Designing a nanobody against the adapter protein ClpS

The nanobody in this example covers a mostly helical surface of ClpS, the ATP-dependent Clp protease adapter protein from Oscillatoriales. Methionines and valines give the patch a hydrophobic centre, bordered by polar side chains and an acidic loop. All structures and changes in binding described here are computational predictions, and none has been checked by experiment.

Target sequence: MSVETLEKRSTVRKLAPRYRVLLHNDEFNSMEYVVQTLMQTIPSLTQPQAVSIMMEAHTNGIALVIICAQEHAEFYCETLKNHGLTSTIEPDE

Starting nanobody: QVQLQESGGGLVQPGGSLRLSCAASGSISGADAVGWYRQAPGKQREPVAISLSRILTFYAEPVKGRFTISRDNAQNKVYLQMNSLKPEDTAVYYCWLYIKATRTESWGQGTQVTVSS

Structure prediction before any mutation:
Amino acid sequence: MSVETLEKRSTVRKLAPRYRVLLHNDEFNSMEYVVQTLMQTIPSLTQPQAVSIMMEAHTNGIALVIICAQEHAEFYCETLKNHGLTSTIEPDE
Amino acid sequence: QVQLQESGGGLVQPGGSLRLSCAASGSISGADAVGWYRQAPGKQREPVAISLSRILTFYAEPVKGRFTISRDNAQNKVYLQMNSLKPEDTAVYYCWLYIKATRTESWGQGTQVTVSS
């Protein structure tokens, strides 16, 4: 005699896709301009964080700026490019 | 070409302090960045502390809160105060200067810092 087992429904919220905003090395703009532009574009960045991102891009050719939702990542990347910086996005997987 | 000469390295016990000095043969006020790199045996040279302006400073994560960069533009010197030293800070420390207009990097000869009991 089998007993009917209630299956508890597990509600697992899918995380919204997250994207990495990347900054590439800049051989044209001054280091100070890059830092200022990062801070103006991405309000959550502190000055020390923006300097660190710029130095990583200078030293290693590429740096992670921020991980965020796709719409914000696209906006940040487009805004950085409009100010003359080289930026790309990719899924954070 | 600006010539850079480091001094102040040496042997120190863990928890100790050292102050590195870098004398430049020319003006450092016109440089886009000045500071310090280090290279431990078998590792790549890495930035430690870089001054871009009077308020814009980079510190590598392992040294934040322990190291302080400063400069004396009148004497063309750059300093690195290193406190609470750890064995993992053992490296050759290089003074570095960057001029964006000419894309020129200048490097010192390096000074050895050894942190060991």

Numbering runs sequentially along each chain and follows no antibody scheme. In the starting model, the binder's second complementarity-determining region (CDR2) lays I50, L52, L56 and F58 against the target's helices. From CDR3, Y98 meets target M31 and H58, while K100 and R103 reach the loop around target E27. Each variant is built from the running best, initially this design, and compared with it.

The first variant, A33->W in CDR1, ranks lower. The alanine only grazes target M31, and with tryptophan the binder cannot be placed reliably. The large ring may not fit so close to the target.

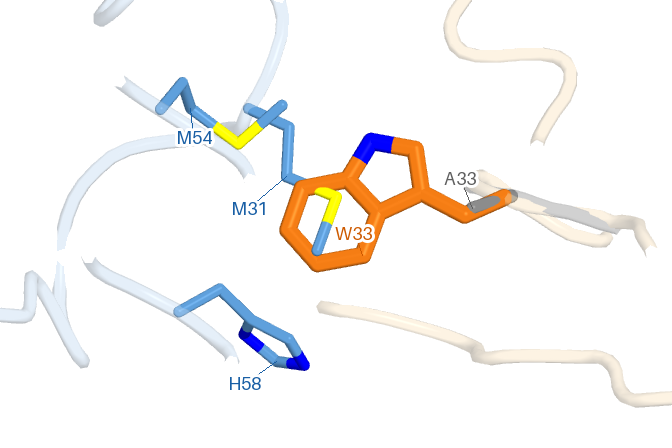
Binder A33->W is laid onto the earlier pose near target M31, M54 and H58, with the old side chain gray, the new one orange and target residues blue. Each close-up shows one of several predicted models, with close polar atoms joined by dashes; only those that persist from model to model count as bonds in the text.

In CDR3, Y98->W is predicted to weaken binding. Tyrosine rests against target M31 and H58, whereas the tryptophan variant has no dependable binding geometry. Aromatic character alone seems insufficient, and ring size or shape may matter.

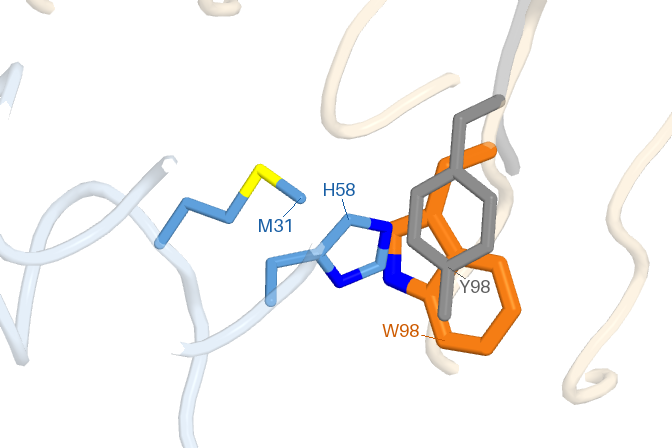
Binder Y98->W is shown beside target M31 and H58.

Combining D32->A in CDR1 with L56->I in CDR2 is predicted to be deleterious. Binder D32 has no stable target contact, while L56 lies against target E32 and Q47. The new complex is too uncertain to interpret, and neither substitution can be blamed individually.

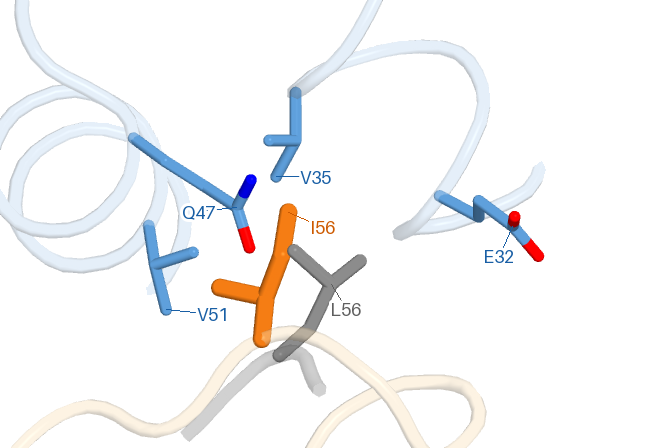
Binder L56->I is laid onto the earlier pose among target E32, V35, Q47 and V51.

The CDR2 pair I55->L and F58->N ranks lower. Binder I55 only brushes target Q47, but F58 covers target V51, S52 and M55. Asparagine may be a poor partner for this largely nonpolar surface, although no trustworthy pose emerges and the two effects cannot be separated.

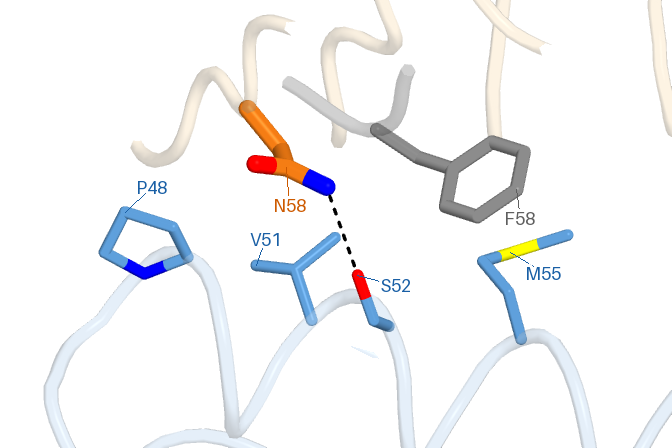
Binder F58->N appears with target P48, V51, S52 and M55.

On its own, L56->S is predicted to weaken binding. Leucine sits against target E32 and Q47, whose side chains offer nonpolar methylene groups beneath their polar tips. Serine is probably too short and polar to replace that packing, and the variant's position on the target is unresolved.

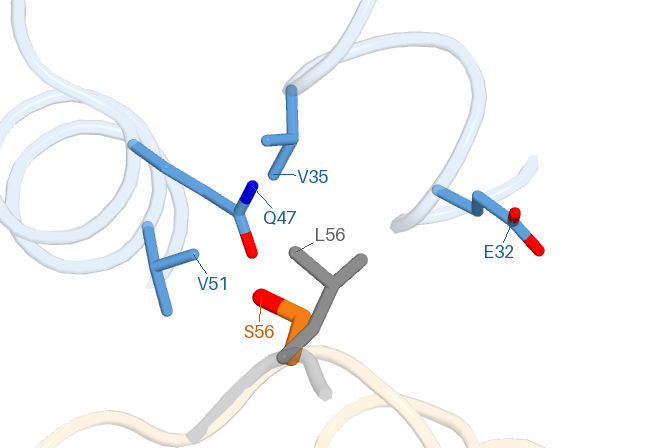
Binder L56->S is overlaid on the earlier pose near target E32, V35, Q47 and V51.

The substitution I50->L in CDR2 is predicted to be neutral. Isoleucine touches target M55, while leucine finds no lasting partner. Binder L52 also loses target M31, and binder F58 loses target S52 and M55. In return, binder S53 meets target E32 and binder W96 meets target M55. Gains and losses appear to cancel, and the starting design remains the running best.

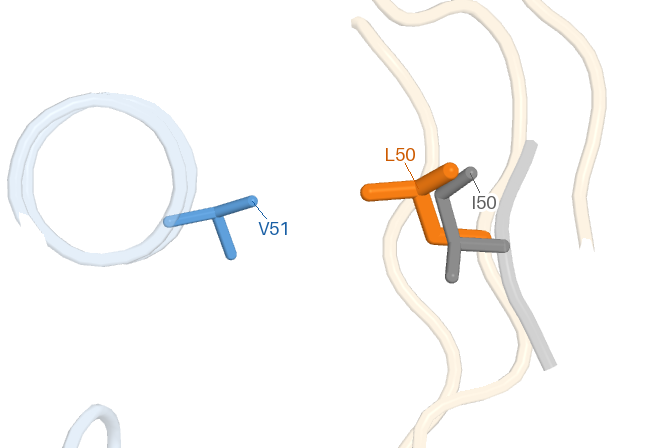
Binder I50->L is shown near target V51, with the old binder laid onto the new pose.

A variant with I55->R in CDR2 and K100->Q in CDR3 ranks higher. Binder position 55 only skims target Q47 in either form. Lysine hydrogen-bonds to the backbone of target D26, E27 and N29 and lies along the loop from E27 to S30; glutamine keeps just the E27 bond and the S30 contact. Elsewhere, binder Y37 gains a hydrogen bond to target T59, and binder R103 settles against target F28. A neutral amide may cost less to withdraw from water than a charged amine, but neither substitution is tested alone. Both are carried forward.

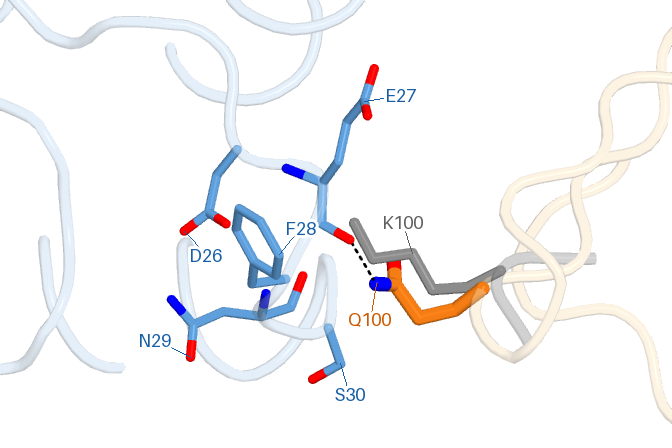
Binder K100->Q is shown along target D26, E27, F28, N29 and S30.

At the same positions, R55->P with Q100->R is predicted to be deleterious. The running best has binder R55 at the edge of target Q47 and binder Q100 bonded to the target E27 backbone, but the variant yields no reliable pose. Proline could distort CDR2, or arginine could crowd the target loop.

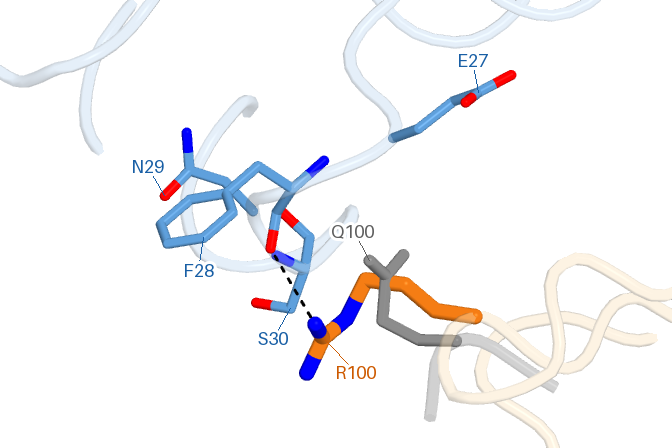
Binder Q100->R appears beside target E27, F28, N29 and S30.

Together, L52->E and L56->H rank far lower. Binder L52 normally contacts target M31 and M54, and binder L56 contacts target E32, V35 and Q47. With both leucines replaced, the complex is poorly defined. Burying a carboxylate among methionines is a plausible penalty, though the histidine may contribute too.

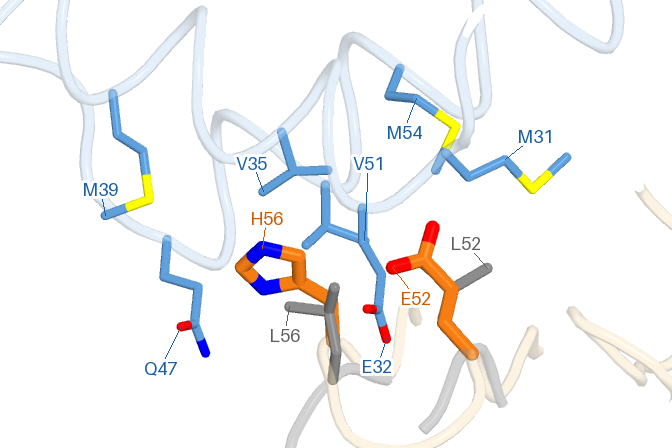
Binder L52->E and L56->H are laid onto the earlier pose near target M31, E32, V35, Q47 and M54.

Pairing L56->I with E105->D in CDR3 is predicted to strengthen binding. Isoleucine retains target E32 and Q47 but not V35 in this model. The shorter aspartate preserves a hydrogen bond to target H58 and now also rests against it. Binder F58 exchanges target M55 for P48, binder W96 takes up target M55, and binder Y37 loses its bond to target T59. Both substitutions enter the running best. Because L56->I earlier belonged to a lower-ranking pair, its companion or the surrounding sequence evidently matters.

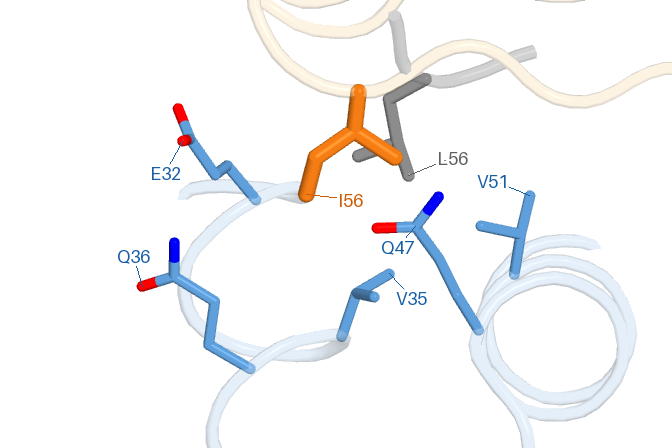
Binder L56->I is shown among target E32, V35, Q36, Q47 and V51.

The combination of S53->F and I56->V is predicted to weaken binding greatly. Binder S53 lightly touches target E32, whereas phenylalanine makes no consistent contact. Valine keeps target Q47 but loses E32. Although binder Y37 regains its bond to target T59, the retreat of both positions from target E32 may outweigh it.

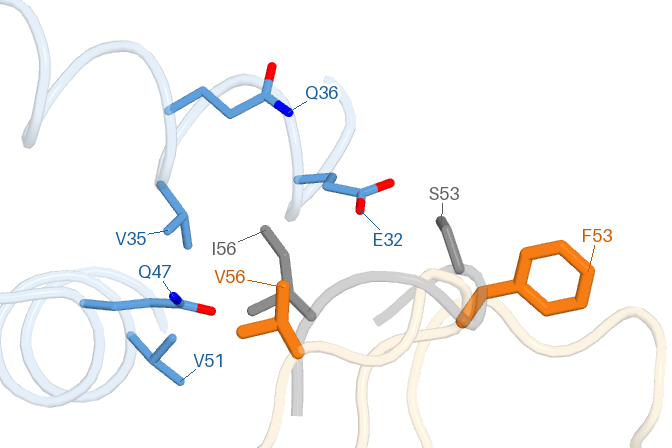
Binder I56->V and S53->F appear with target E32, V35, Q36, Q47 and V51.

With A33->P and I56->G, the design ranks much lower. Binder A33 had been just within reach of target M31, and I56 against target E32 and Q47; now no convincing pose is found. Glycine removes the packing side chain entirely, while proline may strain CDR1, so either could be responsible.

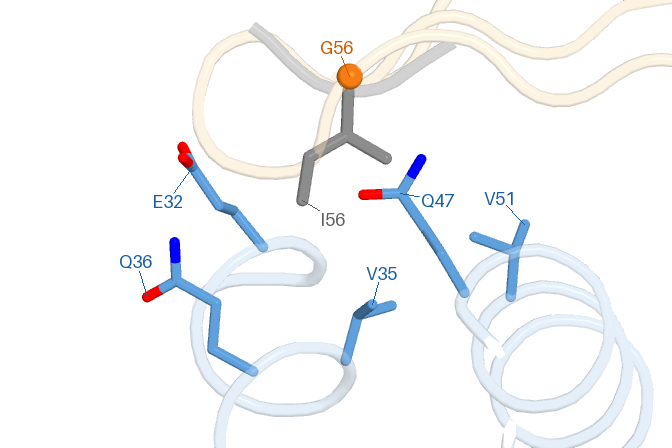
Binder I56->G is overlaid on the earlier pose near target E32, V35, Q36, Q47 and V51.

The single substitution F58->T ranks higher and joins the running best. Threonine keeps the ring's contacts with target P48 and V51 and adds Q47. Binder L52 also reaches target V35, and binder S53 forms a hydrogen bond to target E32. The smaller residue may let CDR2 seat more closely. Unlike the asparagine tried earlier, threonine offers a methyl group for nonpolar packing, although that comparison involves other sequence differences.

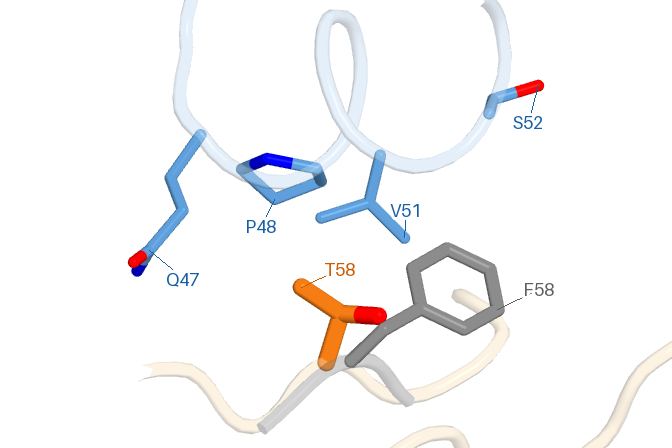
Binder F58->T is shown against target Q47, P48, V51 and S52.

In CDR3, W96->L with Y98->E is predicted to be strongly deleterious. Tryptophan spans target M31 and M55, while leucine scarcely reaches M55. Glutamate retains the tyrosine's neighbours, target M31 and H58, and even hydrogen-bonds to H58. Other packing shifts: binder A33, L52 and Q100 gain target M55, V51 and M31 respectively, while binder L52 and I56 lose target V35. The new contacts apparently cannot replace aromatic cover over the methionines, though each ring's share is unknown.

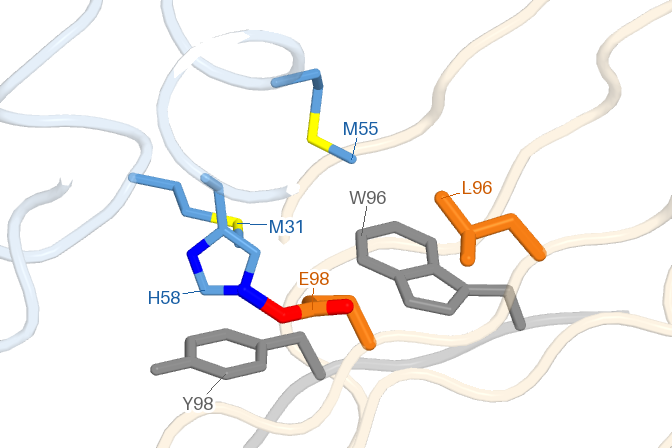
Binder Y98->E and W96->L appear with target M31, M55 and H58.

The variant carrying A33->G and D105->M ranks far lower. Binder position 33 stays at the margin of target M31. The new methionine gives up the aspartate's hydrogen bond to target H58 and only brushes target M55 and T59, while binder T58 loses target Q47. The missing bond is a likely cost, but glycine could also loosen CDR1.

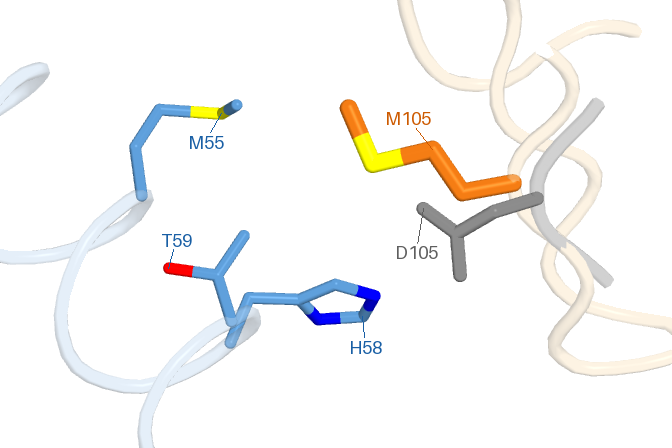
Binder D105->M is shown near target M55, H58 and T59.

By itself, D32->G is predicted to be beneficial, and it is carried forward. The aspartate only grazes target S30, glycine has no persistent contact, and binder L52 gains target E32. These small changes do not explain the result well. Glycine's backbone freedom may help; removal of the charge is a less certain explanation, since D32->A also removed it in a pair that ranked lower.

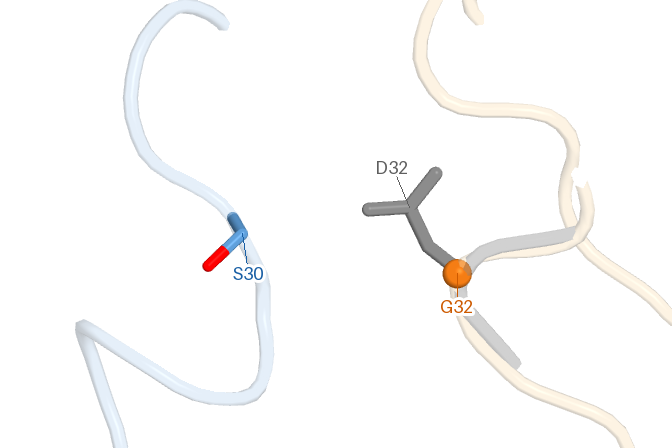
Binder D32->G appears beside target S30.

Introducing Q100->T and R103->N together is predicted to weaken binding. Both original residues hydrogen-bond to the backbone of target E27, and the arginine also forms a salt bridge with its carboxylate. Threonine merely skims target S30, while asparagine still touches and hydrogen-bonds to E27 but cannot pair with its charge. A new salt bridge from binder R55 to target E32 seems not to offset the looser hold on the loop.

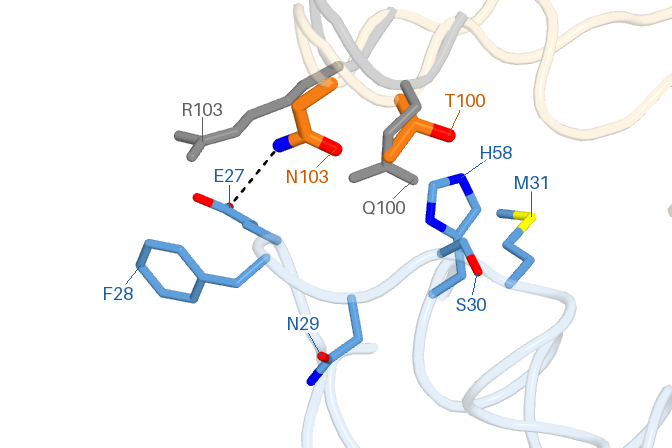
Binder R103->N and Q100->T are shown with target E27, F28, N29 and S30.

The CDR3 substitution T104->E ranks about level with the running best and is not retained. Neither side chain makes a sustained contact with the target, which probably explains why the added charge is tolerated.

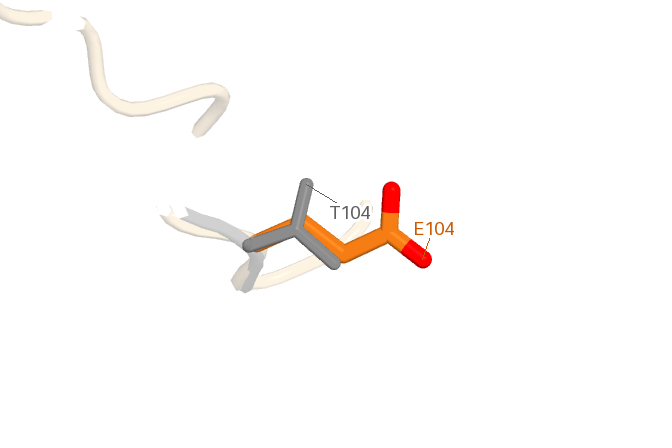
Binder T104->E is shown with no target residue close enough to be drawn.

In CDR2, T57->I is predicted to be neutral, so threonine stays. Both residues hydrogen-bond to target Q47 through the binder's backbone, an interaction that should depend little on the side chain.

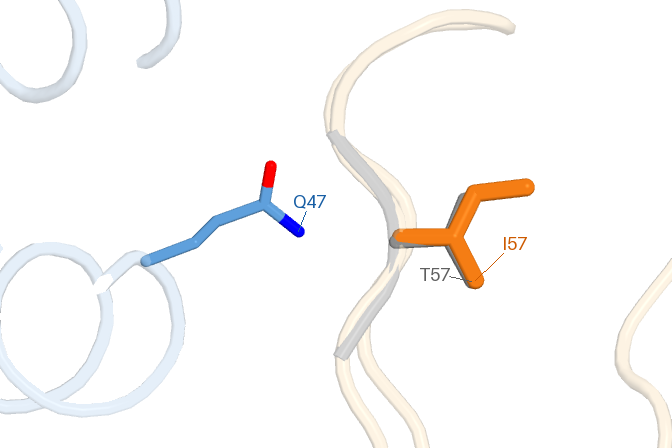
Binder T57->I appears next to target Q47.

The overall best design carries D32->G, I55->R, L56->I, F58->T, K100->Q and E105->D. It ranks far higher than the starting nanobody, and its interface is modelled with confidence.

Final nanobody: QVQLQESGGGLVQPGGSLRLSCAASGSISGAGAVGWYRQAPGKQREPVAISLSRRITTYAEPVKGRFTISRDNAQNKVYLQMNSLKPEDTAVYYCWLYIQATRTDSWGQGTQVTVSS

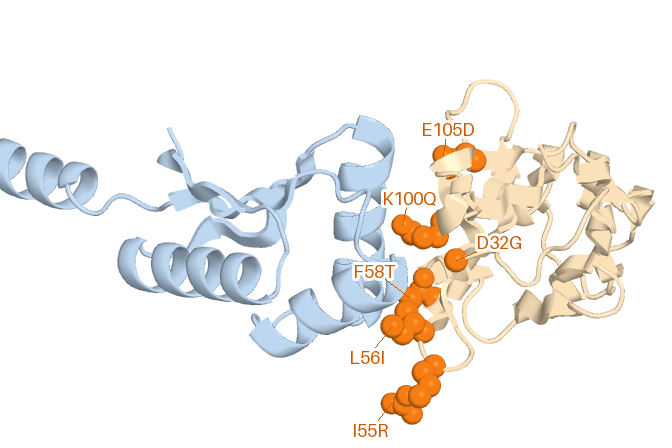
The whole final complex shows the target in pale blue and the binder in pale orange, with side chains that differ from the start as orange spheres.

Against this target, the predictions favor nonpolar cover over the methionines and valines. Binder I50 lies on target V51 and M55, and binder L52 on target M31, E32, V35 and M54. The binder's aromatic W96 and Y98 share target M31 and extend to target M55 and H58 respectively. Binder position 56 appears to need a leucine-sized aliphatic side chain, with the final isoleucine meeting target E32, V35, Q36 and Q47. At binder position 58, compact threonine is preferred beside target Q47, P48 and V51.

Around this centre, the predictions favor well-placed polar groups: binder S53 for target E32, the backbone of binder R55 and T57 for target Q47, binder Q100 and positively charged R103 for target E27, and the short carboxylate of binder D105 for target H58. Glycine is preferred at binder position 32, while positions 57 and 104 tolerate the changes tried. The predictions disfavor tryptophan at binder position 33 or 98 and serine at 56. With less certainty, because the substitutions come in pairs, they also argue against charge at binder position 52, bulk at 53, proline at 33 or 55, removal of the CDR3 aromatic rings, and loss of the salt bridge to target E27 or the hydrogen bond to target H58.